# Shaping a nanobody against the bacterial regulatory protein GemA

The GemA target sequence: MTTNDSPEQRRRDLAMIHLAKKELNLDDDMYRDILQQCCQAESAAELDAPNRRKLLAFFRGRGWGRRDHTQKRPKNINLPDRSRLLRKIGALLAEARRPWSYADTLAKRMYKVDSLTFCKPEHLNGIIAALVKDAQRHGRRTA

The starting nanobody: QVQLVESGGGLVQPGRSLRLSCAASGYPVSKLGMAWYRQAPGKQRELVASIYLRGRTNYADSVKGRFTISRDNGKNTVYLQMNSLKPEDTAVYYCNVRFYDYWGQGTQVTVSS

Backbone model:
């Protein structure tokens, strides 16, 4: 007897999986590796409800949606894209167990600004790219 | 549950070659992204090479052109061919299932005159 997996719940689960892929900045090869390793599937469309939940739990365990409660996040200058980019930087730092000052150092070296507070969105994207490359080199999740 | 055993390390002179092996059991390597890491004394563990399920490879800049990661699904084994070895390559080498905390015990590579 099949479980109660409604089309609406499936659609919501798949939307969340897609969002996690985007927020964790996973390229297609990383994402497919995770699907196969976590759920033995080639696409999210193949997943039943238990496996969709397993995959979402895997992403959350790797820092998706997590905030670093031990350090104050840089102030948001009230731009939606900037807030999203800062959340991504925070997730990557948390997965690496690095402080926000690590990203301030990157901003200083890469763009000659004093801190993340002064970074333009294109600077934040560059910092995210550097953090993702570092995570890939060390086998960490790109949360 | 995947278990990983590294082998093939040793003491070699600069310029020589070694091939490291990572024998996997409990799951087929054809279904796993795999990586090699190394850790020199007093340093953090660093990624050396990785191989994706579809065959894409990545290498640290310090080893590009000298090291090659490969997979033999028939032997359930991942290799690291290390050519033109330098003293800076001295480290314990570990294989790892990418995105998971499954590690082997490591194999020592020492490159010394």
């Amino acid at each position: 007897m099949t479980t109660n997996d409604s089309p609406e719940q499936r659609r919501r689960d798949l939307a969340m999986i897609h969002l996690a892929k985007k927020e964790l900045n996973l390229d297609d090869d990383m994402y497919r590796d995770i699907l196969q390793q976590c759920c033995q599937a080639e696409s999210a469309a193949e997943l039943d409800a238990p496996n969709r939940r397993k995959l979402l739990a895997f992403f959350r365990g790797r820092g998706w949606g997590r905030r670093d409660h031990t350090q104050k996040r840089p102030k948001n200058i009230n731009l939606p894209d900037r807030s999203r980019l800062l959340r991504k930087i925070g997730a990557l730092l948390a997965e690496a167990r690095r402080p926000w000052s690590y990203a301030d150092t990157l901003a200083k070296r890469m763009y000659k600004v004093d801190s993340l507070t002064f970074c333009k969105p294109e600077h934040l994207n560059g910092i995210i790219a550097a953090l993702v490359k570092d995570a890939q080199r060390h086998g960490r999740r790109t949360a | 549950q995947v278990q990983l055993v590294e082998s093939g390390g040793g003491l070699v002179q600069p310029g020589r070659s070694l091939r490291l092996s990572c024998a996997a059991s409990g799951y087929p390597v054809s279904k796993l992204g795999m990586a090699w890491y190394r850790q020199a004394p007093g340093k953090q563990r660093e990624l050396v090479a990785s191989i994706y399920l579809r065959g894409r490879t990545n290498y640290a800049d310090s080893v590009k052109g000298r090291f090659t990661i490969s997979r033999d699904n028939g032997k359930n084994t991942v290799y690291l061919q290390m050519n033109s070895l330098k003293p800076e390559d001295t480290a314990v080498y570990y294989c790892n299932v990418r995105f998971y905390d499954y590690w082997g015990q490591g194999t020592q590579v020492t490159v010394s005159s």

The site of interest on GemA is mostly helical. It includes acidic D27, D29 and D33, polar Q36, Q37 and Q40, hydrophobic M30, I34, C38 and F58, and basic R32 and R62. Numbering runs sequentially along each chain rather than by an antibody scheme, and CDR1, CDR2 and CDR3 are the nanobody's binding loops.

All structures and binding outcomes here are computed, and none is measured.

## 1. What does G33L/Y100G do to the starting design?

Result: It ranks worse. The binder gains a side chain in CDR1 and loses an aromatic ring in CDR3. Neither version can be placed reliably on GemA, so contacts cannot explain the difference.

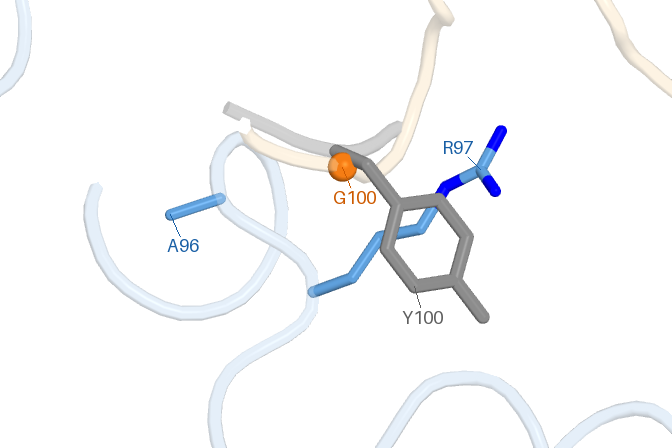
Y100G is overlaid near GemA's A96 and R97, with the old side chain gray, the new residue orange and target residues blue. These views use one predicted model apiece and draw its polar contacts as dashes; the text goes by what most predictions agree on, which may be fewer bonds.

## 2. How does Y52F/Y100F fare?

Result: Predicted binding is improved, making this the best design so far. Each ring loses a hydroxyl, and the binder now takes a defined position. F52 in CDR2 rests against GemA's D29, M30 and D33, while F100 in CDR3 meets its Q37 and F58. Less polar rings may be easier to bury there, though either change could be responsible.

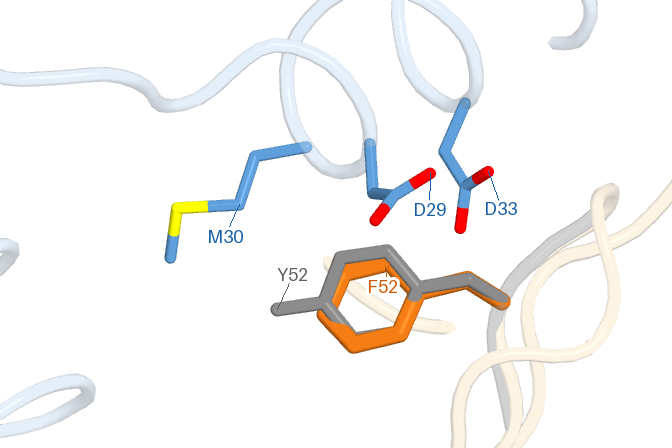
An overlay shows Y52F beside GemA's D29, M30 and D33.

## 3. What happens with R98E/F100Y?

Result: The variant ranks far worse and has no reliable placement. Beforehand, the backbone of binder R98 hydrogen-bonds to GemA's Q37, which F100 also touches. The new negative charge may clash with the acidic site, or the restored hydroxyl may fit poorly near the target's F58.

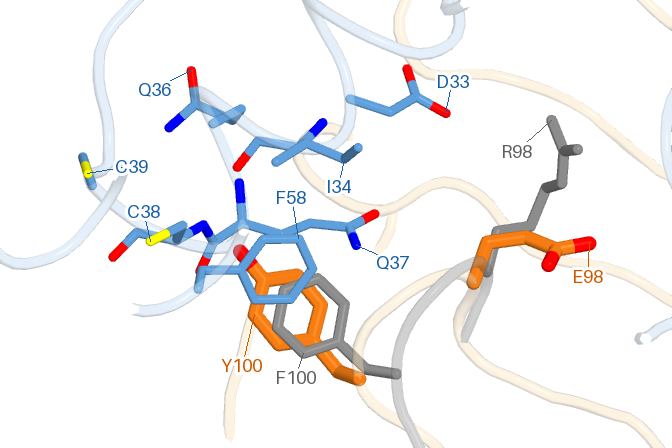
R98E/F100Y is overlaid near GemA's I34, Q37, C38 and F58.

## 4. What is the effect of I51Q/V97S?

Result: Predicted binding is essentially unchanged, and neither change is kept. Both make a marginal binder position polar: 51 loses its faint contact with GemA's D33, while 97 still grazes Q37. The binder shifts and loses its R98 backbone bond to Q37, suggesting that this bond is dispensable.

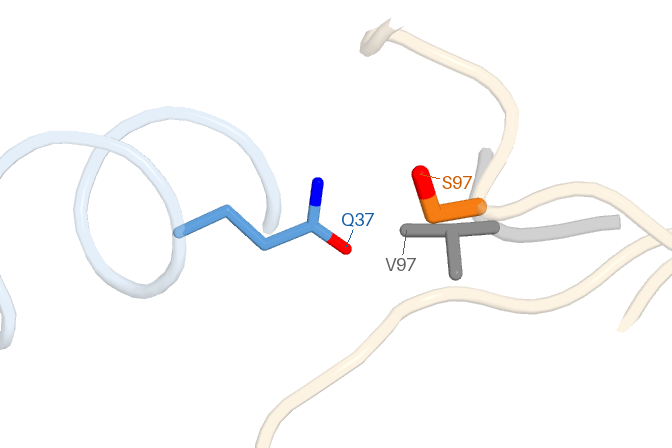
V97S appears beside GemA's Q37.

## 5. How does F52K/R56S compare?

Result: Predicted binding is greatly reduced. In the best design so far, F52 covers GemA's D29, M30 and D33, and R56 forms salt bridges with D27 and D29. The variant gives up both CDR2 side chains and no longer docks convincingly. A lysine near these acids apparently cannot replace the ring and the arginine together.

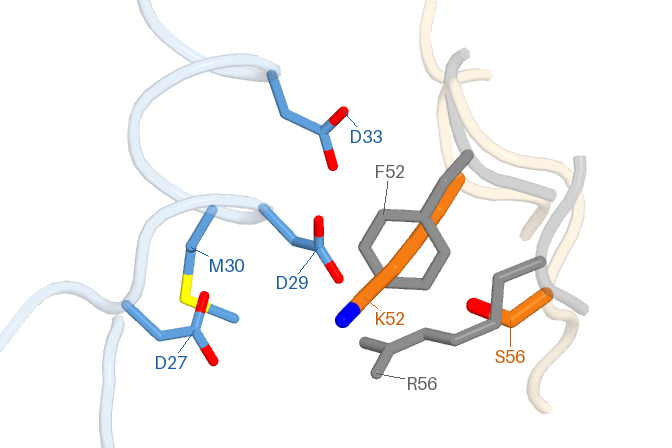
F52K/R56S is shown with GemA's D27, D29, M30 and D33.

## 6. What about Y27V/G33L in CDR1?

Result: The pair is computed to be strongly unfavorable, with no dependable pose. Before the changes, binder Y27 only brushes GemA's Q36 and Q40, while G33 makes a backbone hydrogen bond to Q37. Such a close approach may leave no room for leucine. That would fit trial 1, although neither trial isolates G33L.

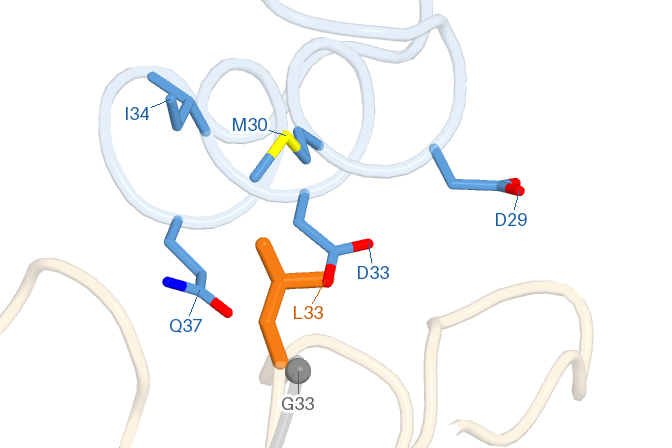
G33L is superimposed near GemA's M30, D33, I34 and Q37.

## 7. Where does F52H/F100R rank?

Result: It comes out far behind in the prediction. The binder trades the phenyl rings that meet GemA's M30 and F58 for polar histidine and charged arginine, and its placement becomes uncertain. At least one of those spots probably needs a nonpolar partner.

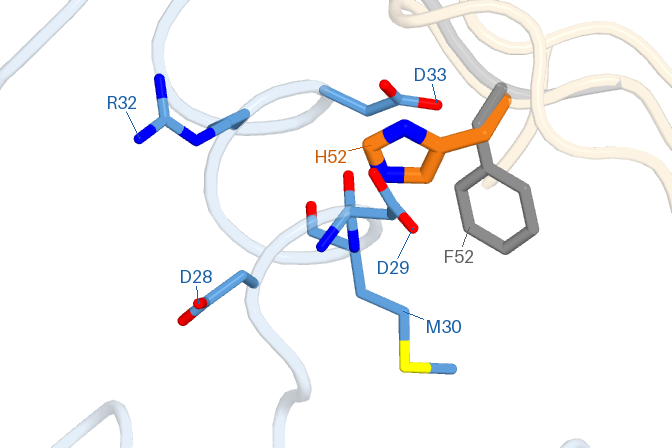
F52H is overlaid near GemA's D29, M30, R32 and D33.

## 8. What does R54S/R98Q do?

Result: It ranks better, and both changes carry forward. Binder R54 lies against GemA's R32, putting two positive charges close together, whereas S54 hydrogen-bonds to D29. The binder shifts, and Q98 retains the backbone bond to the target's Q37. Exchanging repulsion for a hydrogen bond is a plausible explanation, but R98Q may also contribute.

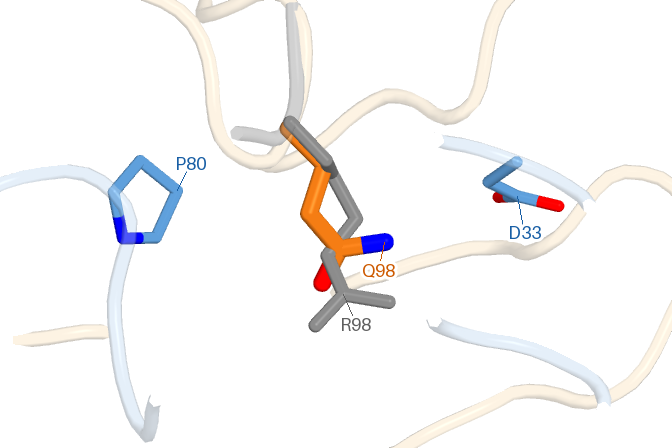
An overlay shows R98Q with GemA's D33 and P80.

## 9. How does CDR3 respond to Q98I/F99I?

Result: Predicted binding is sharply reduced, and no clear pose emerges. In the best design so far, Q98 bonds to GemA's Q37 through its backbone, and F99 lies against M30 and I34. Isoleucine is hydrophobic too, but its branched shape may fail to replace the flat ring, or two in a row may distort the loop.

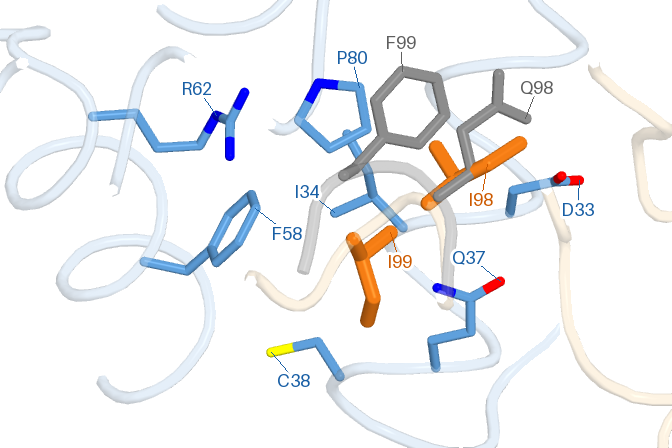
Q98I/F99I is superimposed near GemA's I34, Q37, F58 and R62.

## 10. What follows from L32V/L53I?

Result: The design ranks worse and is set aside. Binder V32 touches GemA's Q37 more fully than L32 does, and I53 preserves leucine's backbone bond to D33 and its packing against D33 and Q36. However, the binder shifts and F100 loses contact with the target's C38, which may outweigh the local gain.

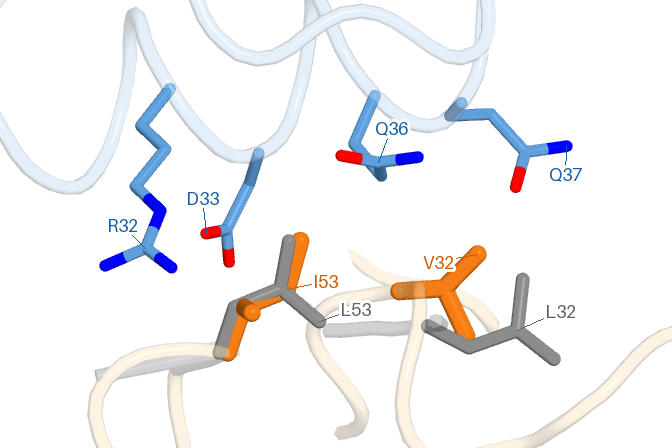
L32V/L53I is overlaid beside GemA's R32, D33, Q36 and Q37.

## 11. How does L53I/N58D fare?

Result: This pairing comes out ahead in the prediction and becomes the best design so far. Binder I53 again keeps the same contacts with GemA's D33 and Q36, and binder position 58 has no consistent contact before or after. The pose shifts, but the contacts do not explain the gain.

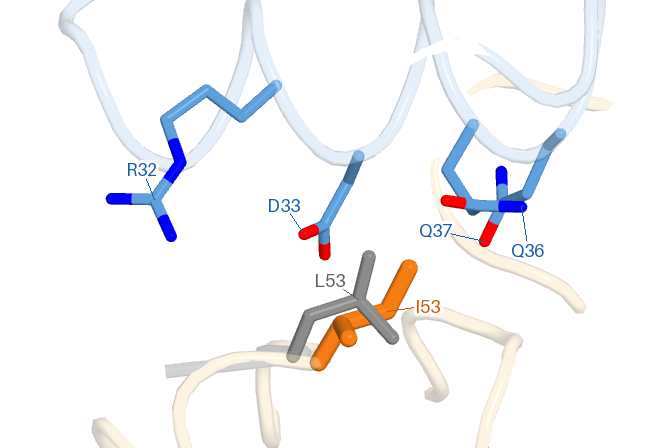
L53I appears with GemA's R32, D33, Q36 and Q37.

## 12. What happens with Y27F/L32Y?

Result: It ranks far worse. The original CDR1 residues lightly touch GemA's Q36, Q37 and Q40. The variant docks differently, with both new rings against the target's F118 and Y32 hydrogen-bonded to D114. These contacts lie outside the earlier site, which may mean the altered loop no longer suits it.

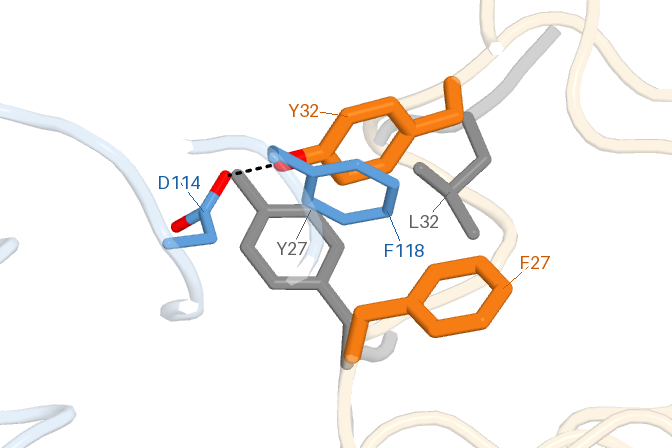
An overlay shows Y27F/L32Y with GemA's D114 and F118.

## 13. What is the effect of L32Y/Q98Y?

Result: The changes are computed to be strongly unfavorable, leaving the binder without a credible placement. By this stage, its L32 and Q98 both only skim GemA's Q37. Light contact need not mean spare room, and the tyrosines may crowd the interface or the loops themselves.

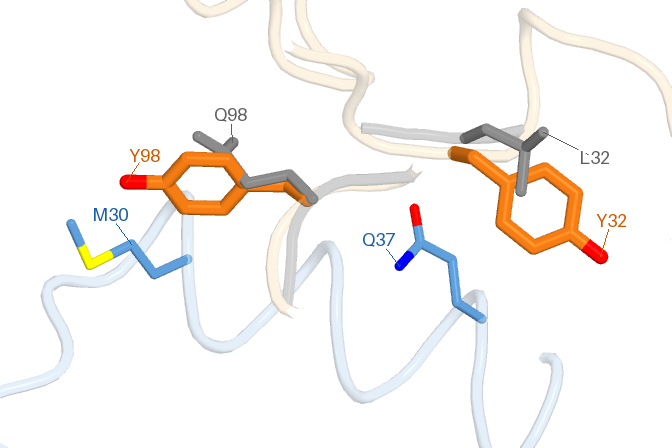
L32Y/Q98Y is overlaid near GemA's M30 and Q37.

## 14. How does F52R/F100Y compare?

Result: Predicted binding is greatly reduced, and docking becomes unreliable. Arginine could in principle pair with GemA's D29 or D33, but it removes the binder's ring from M30. Meanwhile, F100 nestles among the target's I34, Q37, C38 and F58, a largely nonpolar patch where an added hydroxyl may be costly.

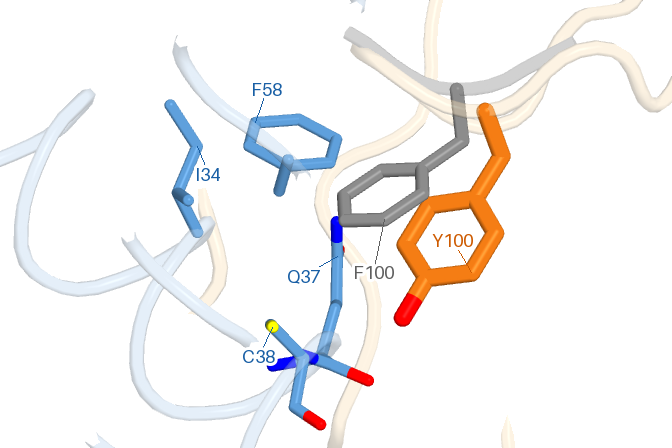
F100Y is superimposed beside GemA's I34, Q37, C38 and F58.

## 15. What does L32V/M34I do?

Result: Predicted binding is improved, and both changes are kept. Binder position 32 still only grazes GemA's Q37, and binder position 34 makes no lasting contact in either form. The pose shifts, and F99 gains contact with the target's D33, so the benefit may be indirect. L32V and L53I, unfavorable together in trial 10, now coexist, suggesting that their effect depends on the surrounding sequence.

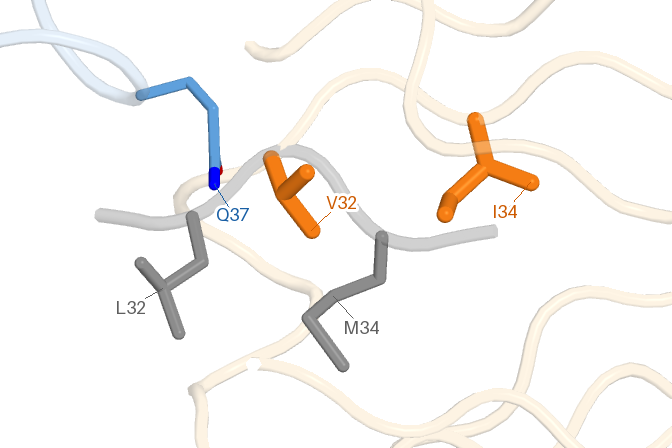
L32V/M34I is shown with GemA's Q37.

## What GemA wants from a binder

The best design overall comes from trial 15 and carries L32V/M34I/Y52F/L53I/R54S/N58D/R98Q/Y100F. It ranks far better than the start, with moderate confidence in its predicted interface.

Its sequence: QVQLVESGGGLVQPGRSLRLSCAASGYPVSKVGIAWYRQAPGKQRELVASIFISGRTDYADSVKGRFTISRDNGKNTVYLQMNSLKPEDTAVYYCNVQFFDYWGQGTQVTVSS

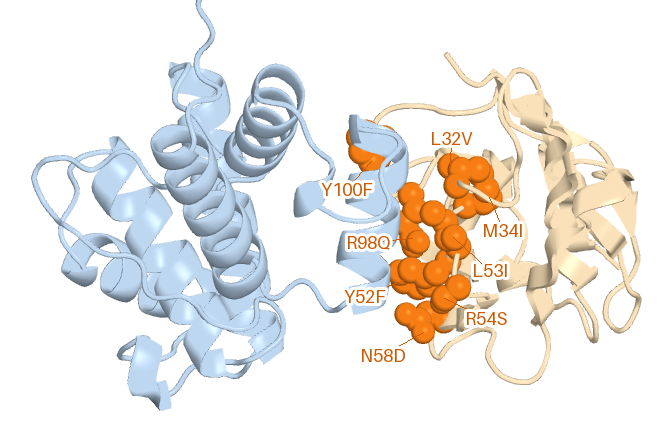
The final complex shows GemA in pale blue and the nanobody in pale orange, with side chains that differ from the start as orange spheres.

The predictions favor phenylalanine at three binder positions. F52 covers GemA's D29, M30 and D33. F99 meets M30, D33 and I34 and makes a backbone hydrogen bond to R62, while F100 fits against I34, Q37, C38 and F58.

Around these rings, they favor CDR2 residues that complement the target's acids: positive R56 for D27 and D29, small polar S54 for D29, and aliphatic I53, which lies against D33 and Q36 and bonds to D33 through its backbone. The binder's Y27 hydrogen-bonds to GemA's Q36, and its K31 and V97 rest against Q36 and Q37 respectively.

The predictions argue against polar or charged replacements at binder positions 52 and 100, including tyrosine, and against losing F99 or R56. They also disfavor tyrosine at 32, leucine in place of G33, and a positive charge beside GemA's R32. Every trial makes two changes, so each single-position preference remains an inference.